Biochemist: Which surface of the target does this binder cover? The target is a glutaredoxin from Pseudomonadota, and its partner is a 75-residue minibinder.

Target: MTDNRPTSFPETVLNTTENGATPPEITVYTSAICGYCVAAKQFLKTQGLEWTEVRIDLDPDARQRMVEQTRRTSVPQIFVGQTHVGGYDDMMALHRKGGFLPLLEGAARE

Starting binder: GPSYKEQIVDAFPDEPKDDMKNFLNDEKLIKSMDLEFFKDILKDYVDESIEEVVKDPELIKKYKKKIYKIIKNIQ

Computed backbone of the complex, before any changes:
């Protein structure tokens, strides 16, 4: 009874079902020596947000996936969950229209 | 006298100079930024660029000290 067995169940019994509480992830594709990549990350930092950085100069498979998904070869490229926001200019334009932060709230609500 | 943009580019090691010059020449983008936000970006960009190409910690410090002084004085 006091076995400190974790309260989470193995996935064979109750697989990860609806996980509507999972916050959307921000992914930023970047490379070394990229001023606009730095600008994108600084903006996210000013908003108190965390992100996953994917260095396409170090990961050719990630580079190919980015190009396939966005049809762009340039960095940065920003994603919120599955939504492609675009590069730095795109993110800032969306933010000025009040559309960036709601992406984070919309996914969290589901 | 030389602009802060010229001063920064001239102070950089050679390899990242063109990238920094291109960034600093995007005047439409820079004009859209708050001054303090722009300075924070420059400091981080300098850090990342210098650390990518320079191995000697003392030389890294020398580059950063010179360039940070230029950034501090941007109006």
């Amino acid at each position: 009874m006091t076995d400190n067995r974790p309260t989470s169940f193995p996935e064979t019994v109750l697989n990860t079902t609806e996980n509507g509480a999972t916050p959307p992830e921000i992914t930023v594709y970047t490379s070394a020596i990229c001023g606009y990549c730095v600008a994108a990350k600084q903006f996210l930092k000013t908003q108190g947000l965390e992100w996953t950085e994917v260095r396409i100069d170090l990961d050719p498979d990630a580079r190919q996936r980015m190009v396939e998904q966005t049809r762009r070869t340039s960095v940065p490229q920003i994603f919120v969950g599955q939504t492609h926001v675009g590069g730095y200019d795109d993110m800032m334009a969306l933010h000025r229209k009040g559309g960036f932060l709601p992406l984070l709230e919309g996914a969290a609500r589901e | 006298g030389p602009s802060y943009k010229e001063q920064i580019v001239d102070a950089f090691p050679d390899e990242p100079k063109d990238d920094m010059k291109n960034f600093l020449n995007d005047e439409k983008l820079i004009k859209s930024m708050d001054l303090e936000f722009f300075k924070d970006i420059l400091k981080d960009y300098v850090d990342e660029s210098i650390e990518e190409v320079v191995k000697d910690p003392e030389l890294i410090k020398k580059y950063k000290k010179k360039i940070y002084k230029i950034i501090k004085n941007i109006q």

Structural biologist: Mainly the target's helix from G35 to T46, along with A32, I33 and C34 in the preceding loop and Y88 on another helix. Every structure and outcome here is a computational prediction, and none comes from an assay.

Biochemist: Take each binder edit against the best design so far, initially the starting one. Does Y45Q favour binding or disfavour it?

Structural biologist: It strongly disfavours predicted binding. Y45, on the binder's fourth helix, lies against target I33, C34, G35 and V38, and with glutamine no reliable complex emerges. Glycine leaves backbone exposed, which a broad ring probably covers better than a slim polar chain.

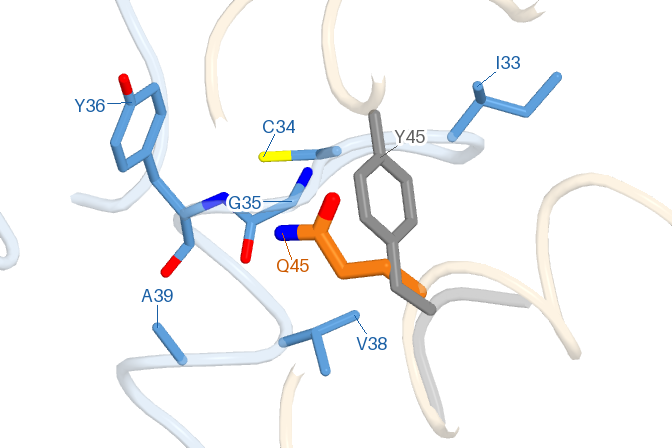
Y45Q overlaid on the earlier pose near target I33, C34, G35 and V38, with the old side chain gray, the new one orange and target residues blue. In every panel, a dashed line is a polar contact in that particular model; the discussion ignores those that don't recur across predictions.

Biochemist: How does D26N affect affinity?

Structural biologist: Predicted affinity decreases. This binder loop residue keeps its hydrogen bond to target Y36, but both it and binder F23 stop packing against that ring. The charged aspartate may hold the tyrosine in a better position.

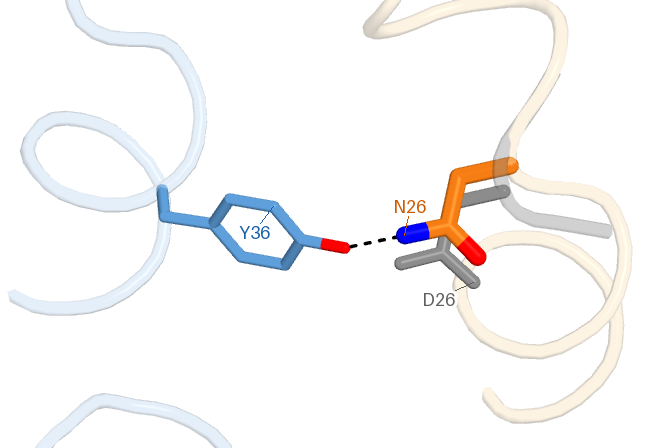
Binder edit D26N beside target Y36.

Biochemist: Would I regret ordering F23Y?

Structural biologist: Probably; modelled binding gets far worse. F23, on the binder's second helix, rests on target G35 and Y36, and the tyrosine version cannot be placed with confidence. There may be no room or partner for the added hydroxyl.

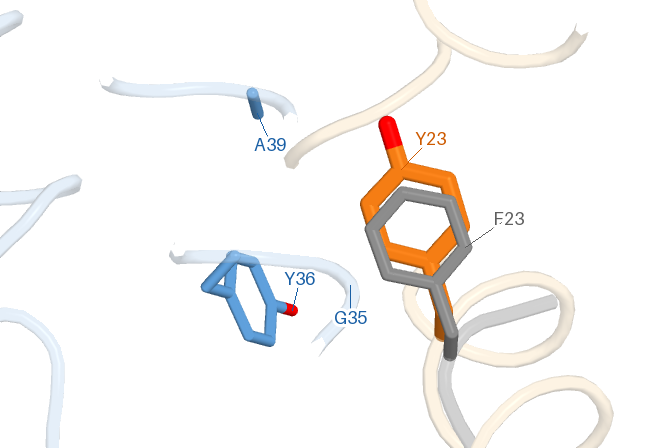
Binder edit F23Y with target G35, Y36 and A39.

Biochemist: Does binding get worse or better with F23I?

Structural biologist: Much worse, the prediction says. Isoleucine still touches target G35 and Y36. Binder D19 gains contact with target C34 and a hydrogen bond to the G35 backbone, while binder P16 leaves target I33. Perhaps a branched chain seats the helix differently from a flat ring.

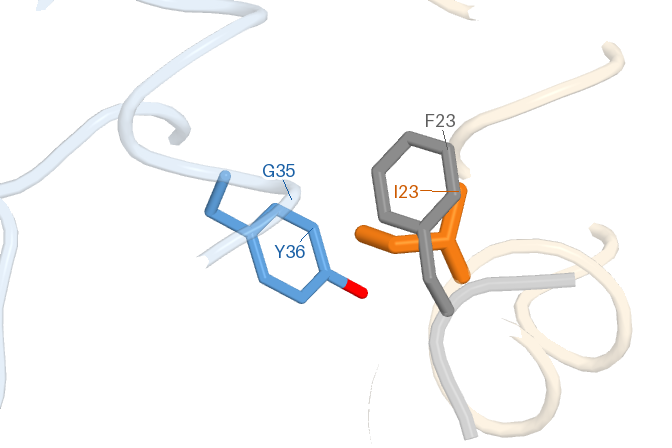
Binder edit F23I with target G35 and Y36.

Biochemist: Characterise the outcome of D40E.

Structural biologist: Impaired binding is predicted. Either residue on the binder's fourth helix only grazes target Q42, yet binder F23 and D26 lose their packing against target Y36. The cost of the longer chain therefore seems indirect.

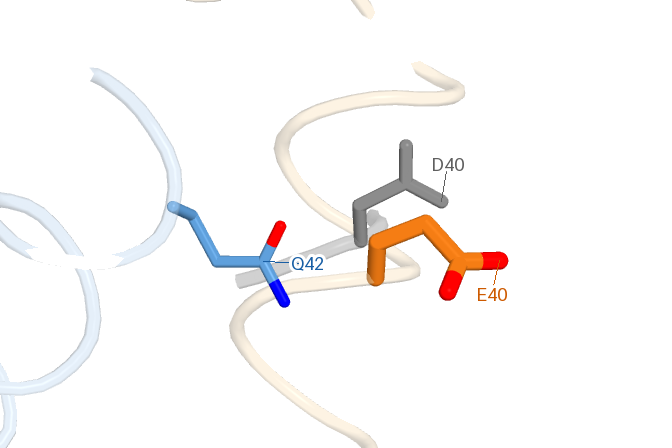
Binder edit D40E near target Q42.

Biochemist: Is D19P+L29A+E48D an upgrade?

Structural biologist: No, a large predicted downgrade, with no dependable bound arrangement. Beforehand, binder D19 touches target I33, binder L29 meets target Y36 and Y88, and binder E48 forms a salt bridge with target K41. Proline could distort the helix, alanine shrinks a hydrophobic contact and aspartate shortens the acid's reach, but their effects cannot be separated.

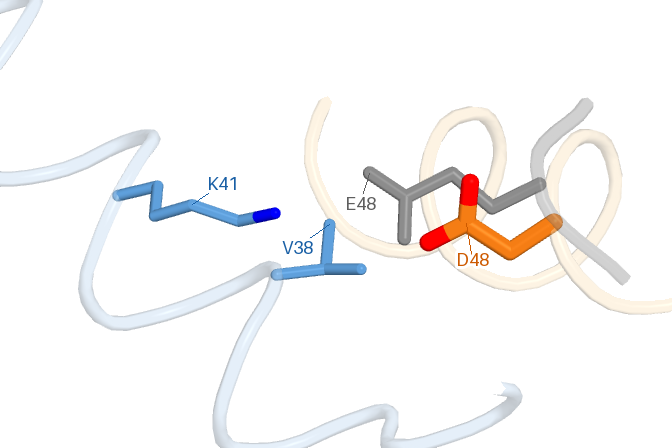
Binder edit E48D overlaid on the earlier pose, with target V38 and K41.

Biochemist: Does N22D favour binding or disfavour it?

Structural biologist: It heavily disfavours it in the model. N22, on the binder's second helix, has no consistent target contact. Aspartate just brushes target Y36, and binder P16 loses target I33. These small shifts don't explain so large a drop.

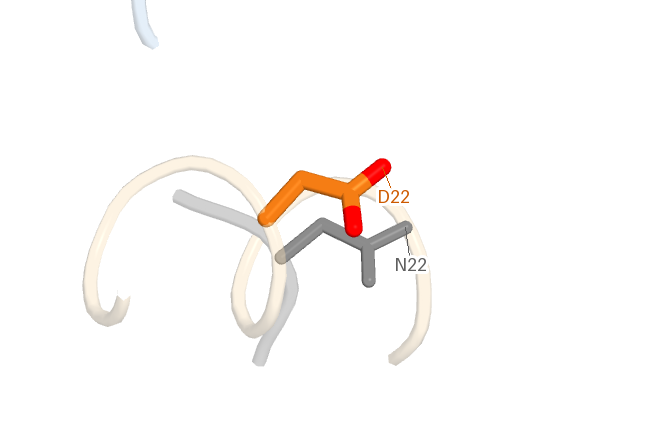
Binder edit N22D, with no target residue close enough to draw.

Biochemist: Evaluate the effect of L29K on affinity.

Structural biologist: Computed affinity increases. Leucine on the binder's third helix contacts target Y36 and Y88; lysine keeps Y36 and trades Y88 for a salt bridge with target D89. Its carbon chain plausibly preserves some packing while its tip reaches the acid. Binder D19 also gains a hydrogen bond to the target's G35 backbone, and binder Y45 loses target I33. This becomes the best design so far.

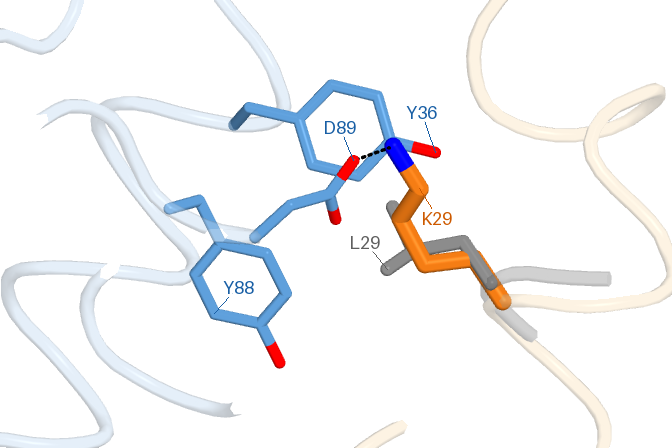
Binder edit L29K with target Y36, Y88 and D89.

Biochemist: With L29K carried forward, is Y45I something I'd regret ordering?

Structural biologist: Probably; predicted binding falls steeply. Isoleucine keeps target G35 and V38 but no longer reaches C34, and binder P16 loses target I33. Since glutamine also fares badly, the ring's breadth seems to matter beyond hydrophobicity alone.

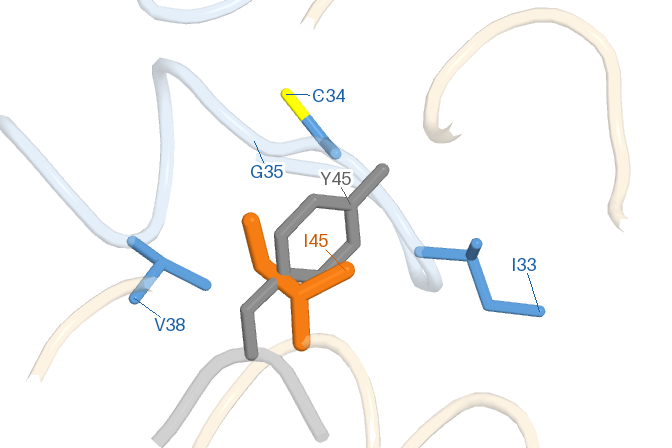
Binder edit Y45I with target I33, C34, G35 and V38.

Biochemist: Is binding worse or better with D19I+M33F+I41E?

Structural biologist: Most likely far worse, as the prediction finds no convincing complex. Before the edits, binder D19 meets target I33 and G35, binder loop residue M33 meets target Y88, and binder I41 sits against target V38, A39 and Q42. Burying a glutamate on that largely nonpolar patch could be costly, though any of the three edits may contribute.

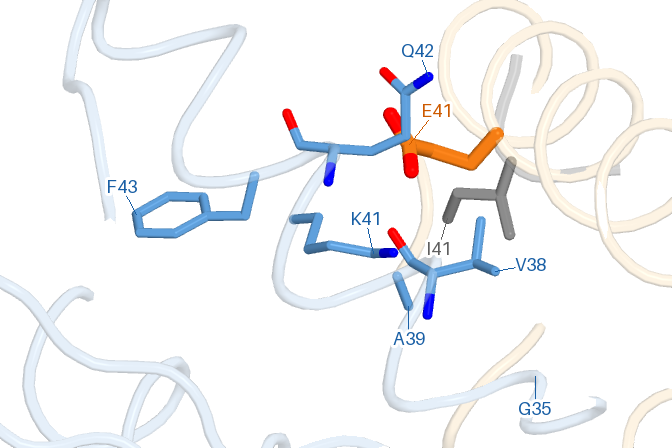
Binder edit I41E overlaid on the earlier pose, near target V38, A39 and Q42.

Biochemist: Characterise the binding outcome of E48V.

Structural biologist: Severely impaired, by computation. Valine cannot make the salt bridge from the binder's fourth helix to target K41, and the binder's placement becomes uncertain. That suggests the charge pair is an important anchor.

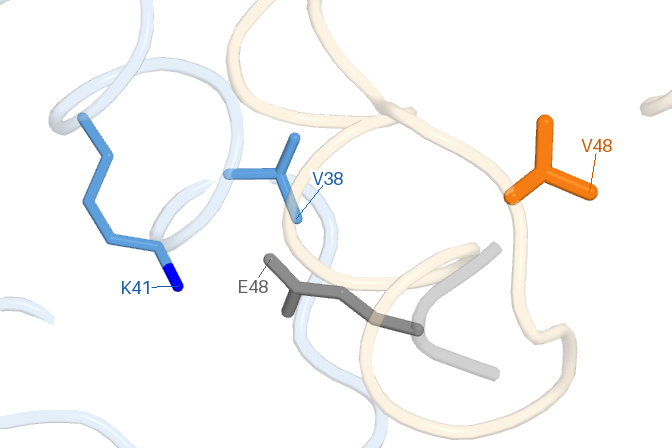
Binder edit E48V overlaid on the earlier pose, with target V38 and K41.

Biochemist: Is D19V+F23N+F37Y an upgrade?

Structural biologist: No, a steep downgrade in the model, with no trustworthy binding geometry. The edits alter binder D19 at target I33 and G35, binder F23 at target G35 and Y36, and binder F37 at target Q42, F43 and T46. Losing the F23 ring is a plausible cause, given the single edits there, but this design doesn't isolate it.

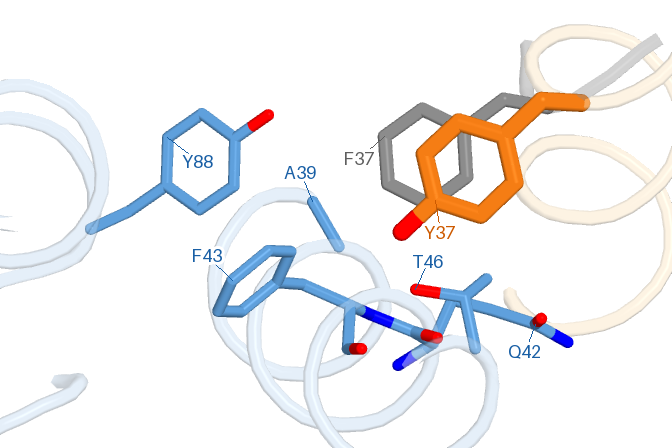
Binder edit F37Y overlaid on the earlier pose, near target Q42, F43 and T46.

Biochemist: Does I41V favour binding or disfavour it?

Structural biologist: It strongly favours predicted binding. Valine, on the binder's fourth helix, keeps target A39 and Q42 and gives up V38. Binder Y45 regains target I33, while binder D19 loses its hydrogen bond to target G35. Removing one carbon while staying nonpolar may let the helices settle together more comfortably. This is now the best design so far.

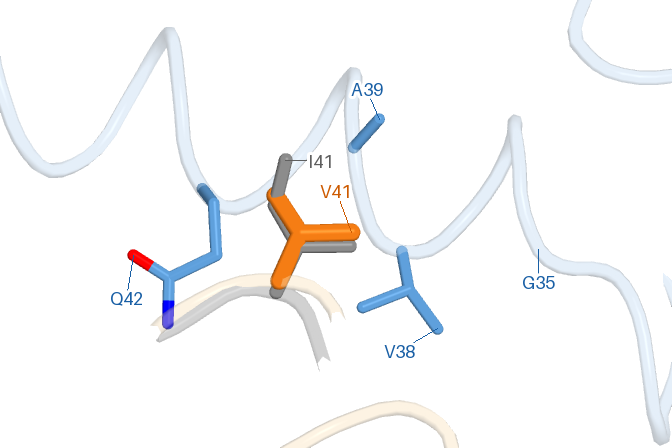
Binder edit I41V with target G35, V38, A39 and Q42.

Biochemist: On top of L29K+I41V, what does D40N do to affinity?

Structural biologist: Nothing discernible in the prediction, so it isn't kept. Asparagine skims target Q42 just as aspartate does. Considering D40E too, length may matter more here than charge.

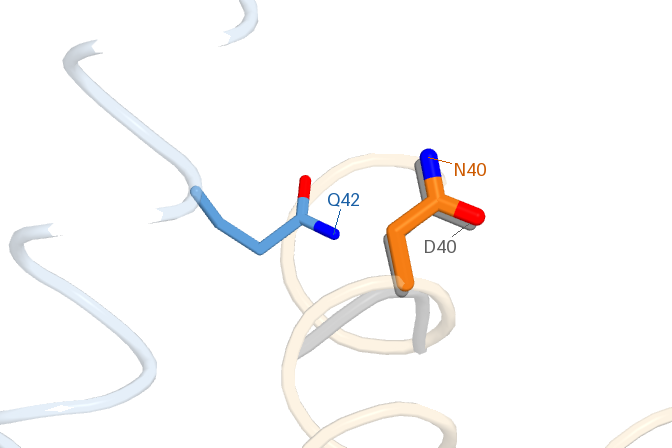
Binder edit D40N near target Q42.

Biochemist: Would I regret ordering E58K?

Structural biologist: Not really; expected binding is about the same, and the best design so far stands. Neither residue on the binder's fifth helix makes lasting contact with the target, which is presumably why reversing the charge is tolerated.

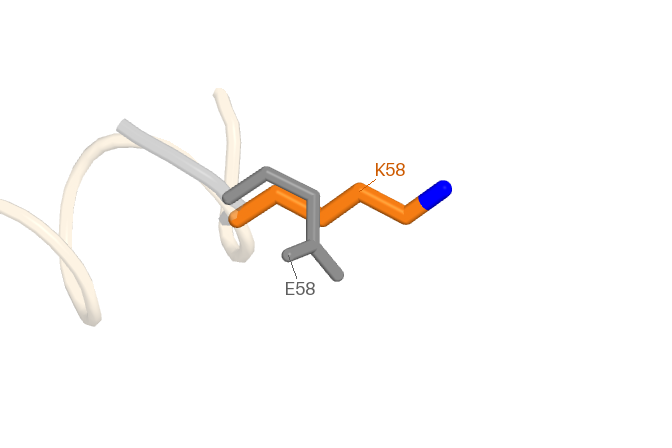
Binder edit E58K, with no target residue close enough to draw.

Biochemist: Does binding get worse or better with P16L+K29L+D40N?

Structural biologist: Better, according to the prediction, and all three are kept. Binder L16 only brushes target I33, where proline packs against it. Restored binder L29 contacts target Y36 and Y88, and binder K28 takes over the salt bridge to target D89. Binder D44 gains a salt bridge to target K45, while binder F23 loses target Y36 and binder M33 loses target Y88. Having both leucine packing and the charge pair may help. D40N alone is neutral, however, and no single edit can take the credit.

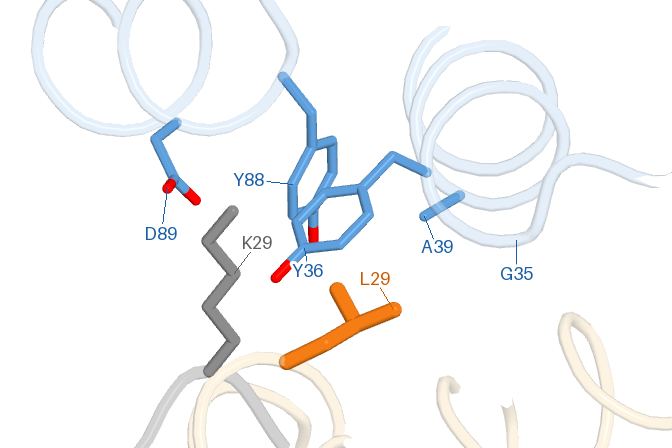
Binder edit K29L near target Y36, Y88 and D89.

Biochemist: Which design is best overall?

Structural biologist: That last one. It differs from the start by P16L+D40N+I41V and is predicted to bind far better, with a confidently modelled interface.

Final binder: GPSYKEQIVDAFPDELKDDMKNFLNDEKLIKSMDLEFFKNVLKDYVDESIEEVVKDPELIKKYKKKIYKIIKNIQ

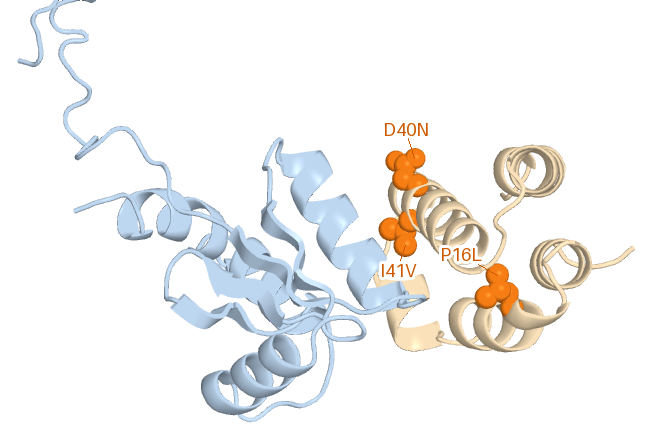
The whole final complex, with the target pale blue, the binder pale orange and side chains that differ from the start as orange spheres.

Biochemist: So what does this target want from a binder?

Structural biologist: The predictions favour aromatic rings around target G35, namely binder F23 and Y45, and a small nonpolar side chain, binder V41, against target A39 and Q42. Binder D26 and L29 hold target Y36, with lysine also workable at position 29. Binder F37 covers target Q42, F43 and T46, though it is never varied alone.

Around that core they favour complementary charges: binder E48 with target K41, and a binder lysine at 28 or 29 with target D89. Binder D44 and E52 also pair with target K45 and R55 respectively, although neither is varied and E52 lies near the like-charged target D57.

On the binder, the predictions argue against replacing the ring at 23 or 45, adding a hydroxyl at 23, removing the acid at 26 or 48, introducing one at 22, or lengthening the one at 40.